Scientist: The target is a DUF4142 domain-containing protein from Pedobacter sp.: MILTKIGLLMLILSNTVINVIEVRNLYEVAANSKSANVKLINLLASVKIDNALLTGYKGAAIMMEANHVFNPITKFSRFKKGKQLIEYAIKLDLANVELRYIRLTIQTNVPSILGYSSAIEIDKKIIINHLELLKDKDLRKRMISYLLSANVCNSEELRKINVWKNK

The starting design is a 76-residue minibinder: NPSKGMSEEDARIRKDALGDLIFRYPLDENGHFSDEVVDEAFDALEEATGYQFDRDDEDAEEMDEFLRDLRKIFRQ

Modelled complex:
């Protein structure tokens, strides 16, 4: 009885294992694809608040819902909720470079008048300083691609990034 | 672009439409905007965005909360 219940629990936990590559793929298109945004929200629906990385992605996905709703109050409600979750996730895991990447992608695109743009330089520096020792090559490729496309780097930062672009 | 739905121009239009309203009138003794201010904010936001609110009680409560949040943001 107990072994059967443990086996069922392990199967249930296995069914809730989330593929980070799928999360990253959906995240990159969610701003311009309502269906991708919905898929991402649904994929992250059962994520518990103590999972810092996936909570950060959940907050960002909620913020991107603003791109797909017309009601201006609902747009702001999504921004507010998304910001709360992103900031909570970063406080929970201060060392996680992927959370800094998530916040950078949000803050470089949110209107500055909404007061959520103060961490761009700090998060950018954290990302760049992690590129050398980062073992996750999929994440490194995505972060470098974003830094280059977002035009947020000065000449010295671009030189640092280009060292790792082709490795 | 993760947040393309709220552009810099959209944010400026909303600030221009609501900015004078949220600082012109004081909050009441409970920390809320009056019904008259909320109604004026509906008018301003509908004109600026083209969205038509139902203006039921839930909408009014959400508008009041929205205006109070904007007041905190624009005060910074």
């Amino acid at each position: 009885m107990i072994l059967t219940k443990i086996g069922l629990l392990m199967l249930i936990l296995s069914n809730t294992v989330i593929n980070v590559i799928e999360v990253r793929n959906l995240y990159e298109v969610a701003a311009n694809s309502k269906s991708a945004n919905v898929k991402l929200i649904n994929l992250l629906a059962s994520v518990k608040i103590d999972n810092a990385l996936l909570t950060g992605y959940k907050g960002a996905a909620i913020m991107m819902e603003a791109n797909h709703v017309f009601n201006p109050i609902t747009k702001f409600s999504r921004f507010k909720k998304g910001k709360q979750l992103i900031e909570y996730a970063i406080k929970l895991d201060l060392a996680n470079v992927e959370l800094r990447y998530i916040r950078l992608t949000i803050q470089t695109n949110v209107p500055s008048i909404l007061g959520y743009s103060s961490a761009i330089e700090i998060d950018k520096k954290i990302i760049i300083n992690h590129l050398e020792l980062l073992k996750d090559k999929d994440l490194r490729k995505r972060m470098i691609s974003y830094l280059l496309s977002a035009n947020v780097c000065n000449s010295e930062e671009l030189r640092k990034i280009n060292v790792w672009k082709n490795k | 672009n993760p947040s393309k739905g709220m552009s810099e121009e959209d944010a400026r239009i909303r600030k221009d439409a609501l900015g004078d309203l949220i600082f012109r009138y004081p909050l009441d003794e409970n920390g809320h905007f009056s019904d008259e201010v909320v109604d004026e904010a509906f008018d301003a936001l509908e004109e600026a965005t083209g969205y038509q609110f139902d203006r039921d009680d839930e909408d009014a409560e959400e508008m009041d909360e929205f205006l109070r949040d904007l007041r905190k943001i624009f005060r910074q």

Where do they meet?

Colleague: At a largely helical site. Target P72, I73 and F76 form a nonpolar patch, with F70 and N71 in the adjoining loop and K75 and K80 adding positive charge. Target P111, I113 and L114 offer more nonpolar surface. The structures are modeled, so every effect on binding is a prediction.

Scientist: What does D69->Y do in the binder's third helix?

Colleague: Predicted affinity falls. D69 lies against target F76 and K80 and forms a salt bridge with the lysine. Tyrosine cannot supply that charge, which may explain the loss, though the mutant has no reliable pose to inspect.

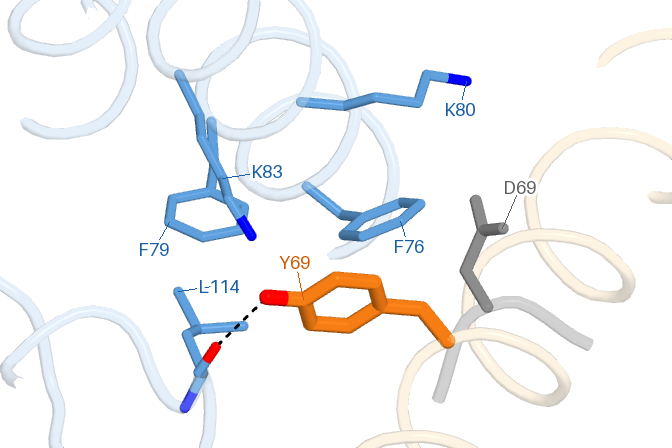
D69->Y near target F76, K80 and L114, with the old side chain gray, the new one orange and target residues blue. Each close-up shows one of several predicted models, with close polar atoms joined by dashes; the text goes by what most predictions agree on, which may be fewer bonds.

Scientist: And R14->E, in the first helix?

Colleague: Predicted affinity rises sharply, and this mutant becomes the parent. Arginine rests on target P72, whereas glutamate only grazes it. Binder M6, A11 and L70 gain packing against target F79, L114 and F76, respectively, while binder K4 loses a backbone hydrogen bond to target N67. Removing a positive charge near target K75 plausibly lets the surfaces settle together.

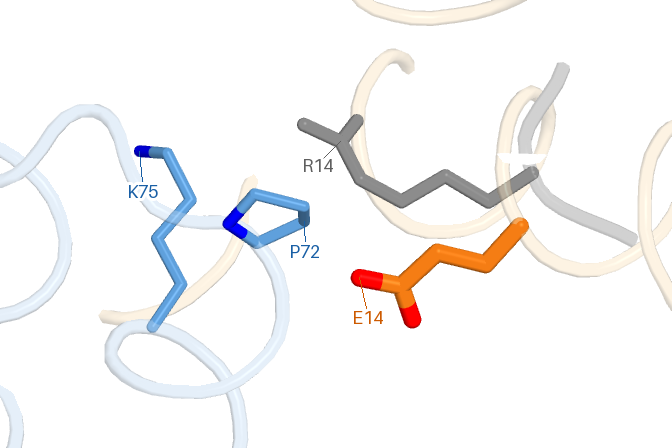
R14->E beside target P72 and K75.

Scientist: What about Y51->R, in the loop after the second helix?

Colleague: Predicted binding is greatly reduced. Y51 covers target F70, N71 and P72 and hydrogen-bonds to N71. Arginine yields no dependable pose; a flexible, charged chain is probably a poor substitute for a ring here.

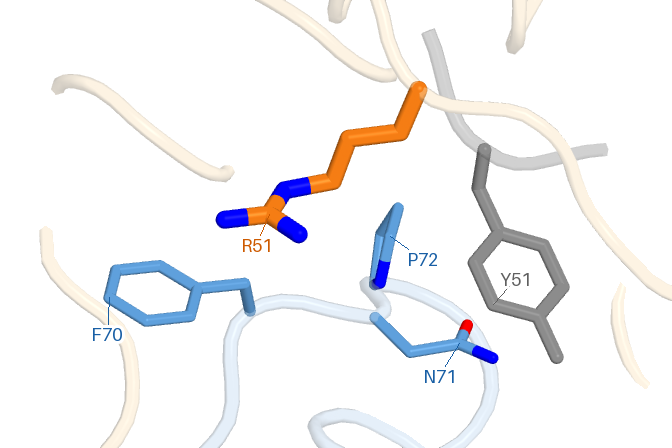
Y51->R beside target F70, N71 and P72.

Scientist: How does A11->F + L45->F fare?

Colleague: It is predicted to be strongly deleterious. A11, in the first helix, meets target P111 and L114, and L45, in the second, meets target P72. The mutant cannot be placed with confidence. Either ring might crowd its site, but the two effects are inseparable.

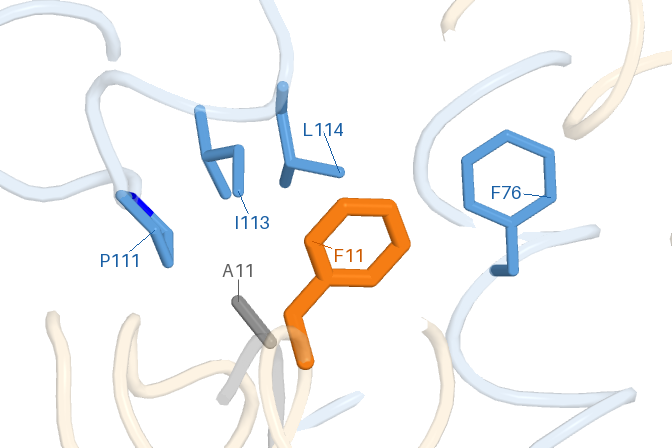
A11->F near target F76, P111, I113 and L114.

Scientist: What happens with E14->Y + E40->A?

Colleague: Predicted affinity increases greatly, making this the parent. Where glutamate hardly reaches target P72, tyrosine packs against P72 and F76 and hydrogen-bonds to the P72 backbone. Position 40, in the second helix, has no stable target contact either way. The ring's fit to the nonpolar patch is the likelier cause, although neither change is tested alone.

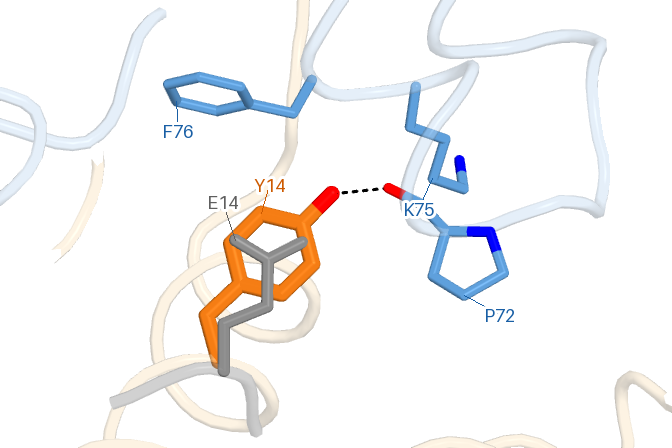
E14->Y beside target P72, K75 and F76.

Scientist: And L70->F, in the third helix?

Colleague: Predicted binding is reduced. Both side chains contact target F76, and binder K4 picks up target I106. However, binder M6 loses target F79, and binder Y14 loses both its F76 packing and its hydrogen bond. The bulkier ring may displace its neighbors.

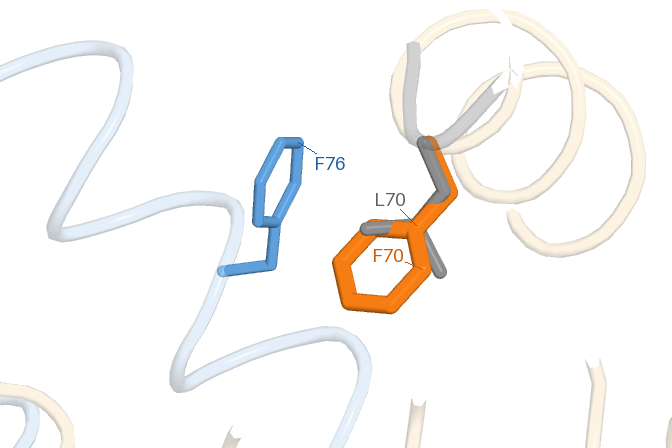
L70->F beside target F76.

Scientist: What about F66->Y, on the same helix?

Colleague: Predicted affinity falls steeply. Either ring packs against target I73 and F76, though binder Y14 loses touch with F76 in the mutant. The added hydroxyl may be costly in nonpolar surroundings, but the contacts hardly explain so large a drop.

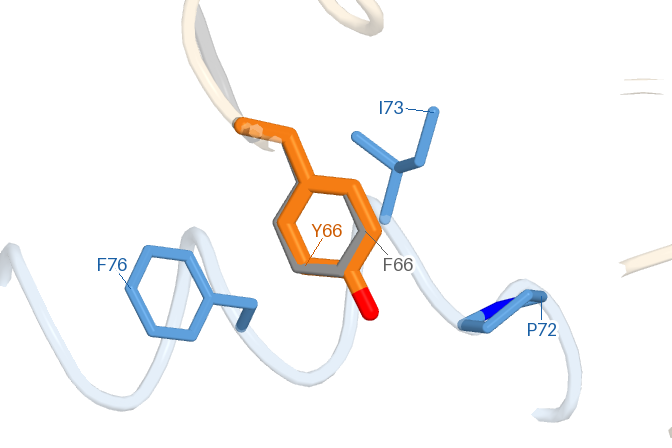
F66->Y beside target P72, I73 and F76.

Scientist: How does K4->P + Y14->F compare?

Colleague: It is predicted to be neutral, so the parent stays. K4, in the N-terminal loop, lies along target A31, M64, T105 and N109, and proline retains only N109. F14 keeps the packing on target P72 and F76 without the hydrogen bond. Neither that bond nor the lysine's reach appears essential.

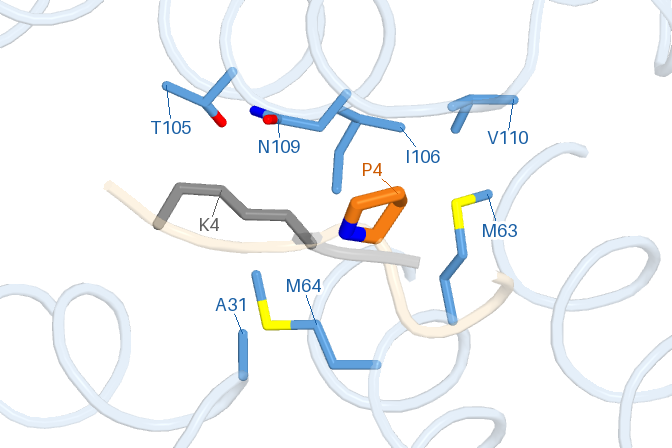
K4->P near target A31, M64, T105 and N109.

Scientist: And F53->V + F74->D?

Colleague: Predicted affinity decreases sharply. Binder F53, in the loop with Y51, covers target P72 and I73, while F74, in the third helix, contacts target I113. No credible pose emerges. Shrinking one nonpolar side chain and charging another could each be responsible.

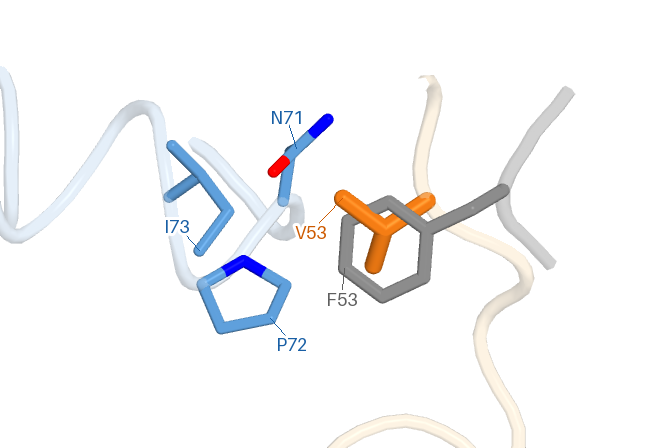
F53->V beside target N71, P72 and I73.

Scientist: What does Y51->F + F53->L do?

Colleague: Predicted binding is essentially unchanged, and the parent is kept. F51 still covers target F70, N71 and P72, minus the hydrogen bond, and L53 still covers target P72 and I73. Binder L45 and E62 also gain contact with that isoleucine. Nonpolar coverage seems to matter more than the hydroxyl.

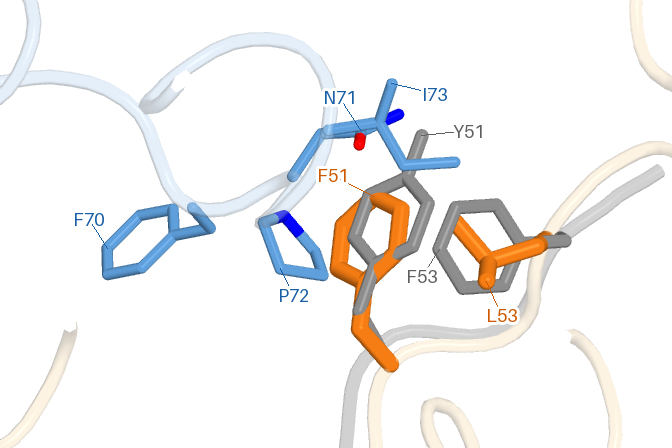
Y51->F + F53->L beside target F70, N71, P72 and I73.

Scientist: What about G50->I, in that same loop?

Colleague: The change is predicted to be highly deleterious. G50 just brushes target F70, and the mutant has no trustworthy pose. Glycine may permit a backbone turn that branched isoleucine resists, but the contacts cannot confirm that.

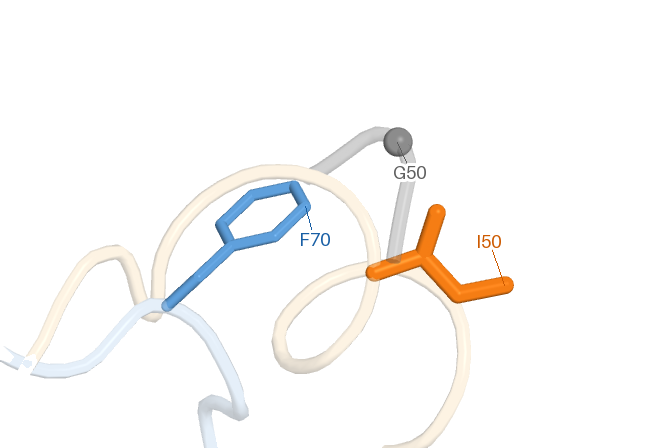
G50->I near target F70, with the mutant overlaid on the parent's pose.

Scientist: And M6->V + A11->K?

Colleague: Predicted affinity drops a long way. M6, in the N-terminal loop, spans target K75, F76, F79 and L114; valine reaches only the last two. A11 fits against target P111, I113 and L114; lysine keeps only I113. Binder Y51 also loses target F70, while binder G5 gains a backbone hydrogen bond to target N67. Lost nonpolar packing is a likely cause, and either change could contribute.

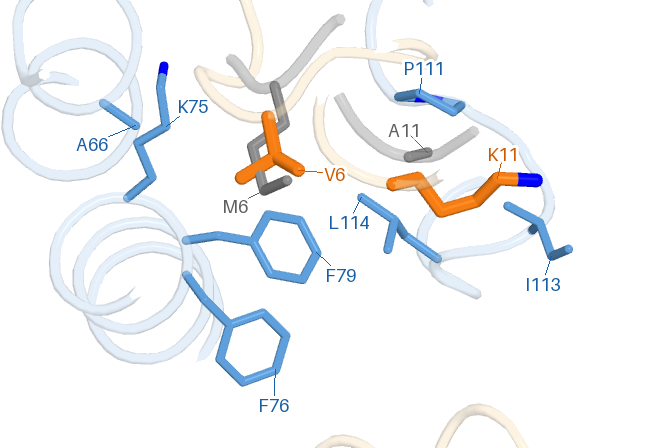
M6->V + A11->K near target K75, F76, F79, P111, I113 and L114.

Scientist: How about P2->T + G5->V, near the N terminus?

Colleague: Predicted affinity holds about level, leaving the parent in place. Position 2 trades packing on target N32 for a backbone hydrogen bond to it. G5 only skims the target, whereas valine packs against target M63 and V110 and makes backbone hydrogen bonds with N67 and N109. Binder M6 loses target F76, which may offset those gains.

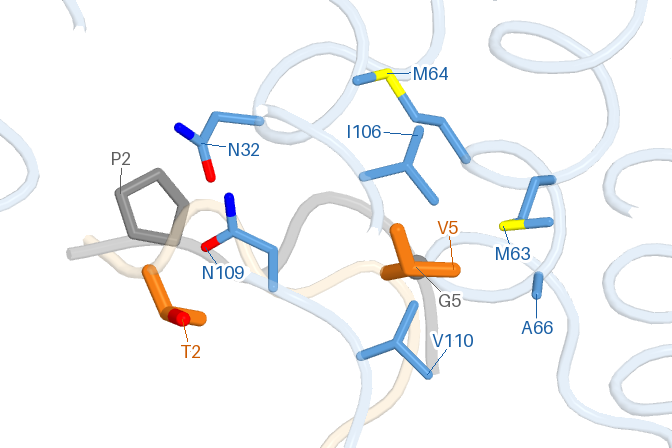
P2->T + G5->V near target N32, M63, N109 and V110.

Scientist: And E8->P, early in the first helix?

Colleague: That is predicted to be neutral and is not carried forward. Both residues rest on target P111, so the charge seems dispensable. Proline is often tolerated in a helix's first turn.

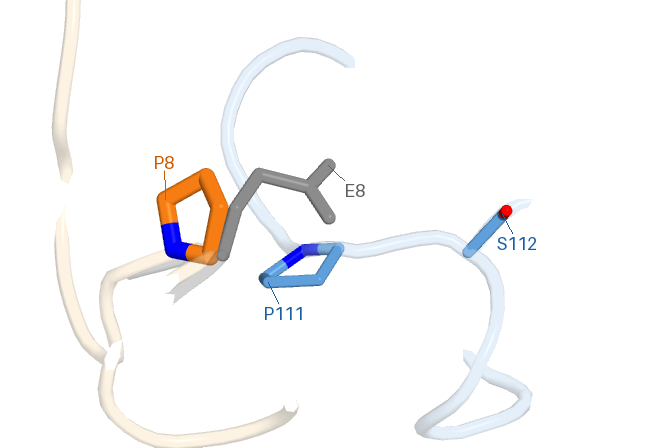
E8->P beside target P111 and S112.

Scientist: What comes of A11->V + Y14->M?

Colleague: Predicted binding is about unchanged, so the parent remains. Valine preserves alanine's contacts with target P111, I113 and L114. Methionine keeps target P72 but gives up F76 and the hydrogen bond. Position 14 apparently need not be aromatic, at least alongside V11.

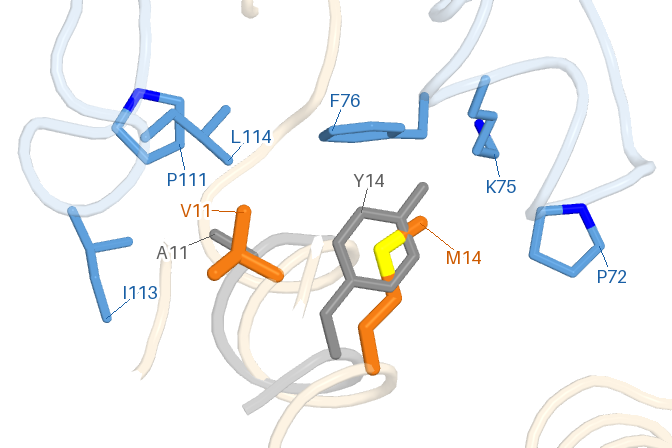
A11->V + Y14->M near target P72, F76, P111, I113 and L114.

Scientist: And F66->D + I73->V, both in the third helix?

Colleague: Predicted affinity decreases greatly. D66 retains target F76 and gains a salt bridge with target K80, but loses target I73. Binder V73 keeps target L114 and loses F76. Elsewhere, binder T49 loses target P72, while binder K4 gains target I106, and binder E62 and Y14 reach target I73, the latter through a hydrogen bond to its backbone. These gains apparently cannot repay the weakened nonpolar center, though neither change is isolated.

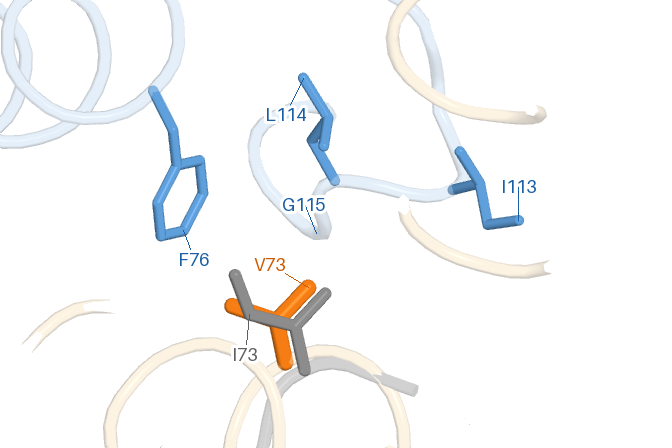
Binder I73->V near target F76, I113 and L114.

Scientist: Which design is best overall?

Colleague: The one carrying R14->Y + E40->A relative to the start, with much higher predicted affinity and a confidently modeled interface: NPSKGMSEEDARIYKDALGDLIFRYPLDENGHFSDEVVDAAFDALEEATGYQFDRDDEDAEEMDEFLRDLRKIFRQ

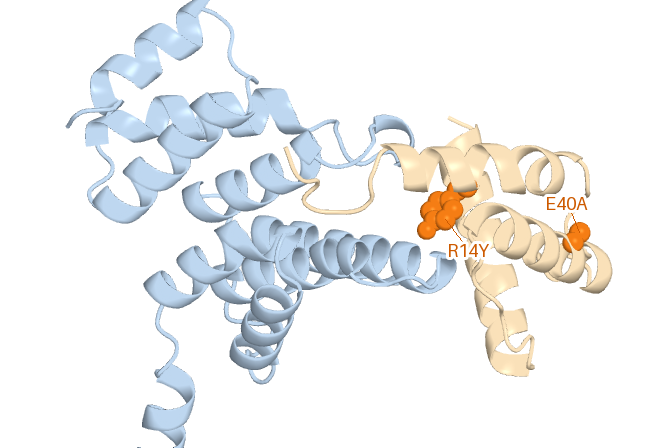
The final complex, with the target pale blue, the binder pale orange and side chains that differ from the start as orange spheres.

Scientist: So what does this target want from a binder?

Colleague: The predictions favor closely fitted nonpolar side chains over target P72, I73 and F76. On the binder, that means F66, L70 and I73, a ring at 51, phenylalanine or leucine at 53, and tyrosine, phenylalanine or methionine at 14. Around target P111, I113 and L114, they favor a small residue at 11, supported by M6 and F74. At the edge, binder D69 and E65 pair with target K80, and binder D10 with target K75.

They argue against arginine at 14 or 51, tyrosine at 66 or 69, phenylalanine at 70 and isoleucine at 50. Paired changes also suggest avoiding bulk at 11 or 45, shorter side chains at 6 or 73, valine at 53, and charge at 11, 66 or 74. Binder positions 2, 4, 5 and 8 look more forgiving, and extra hydrogen bonds alone do not ensure higher predicted affinity.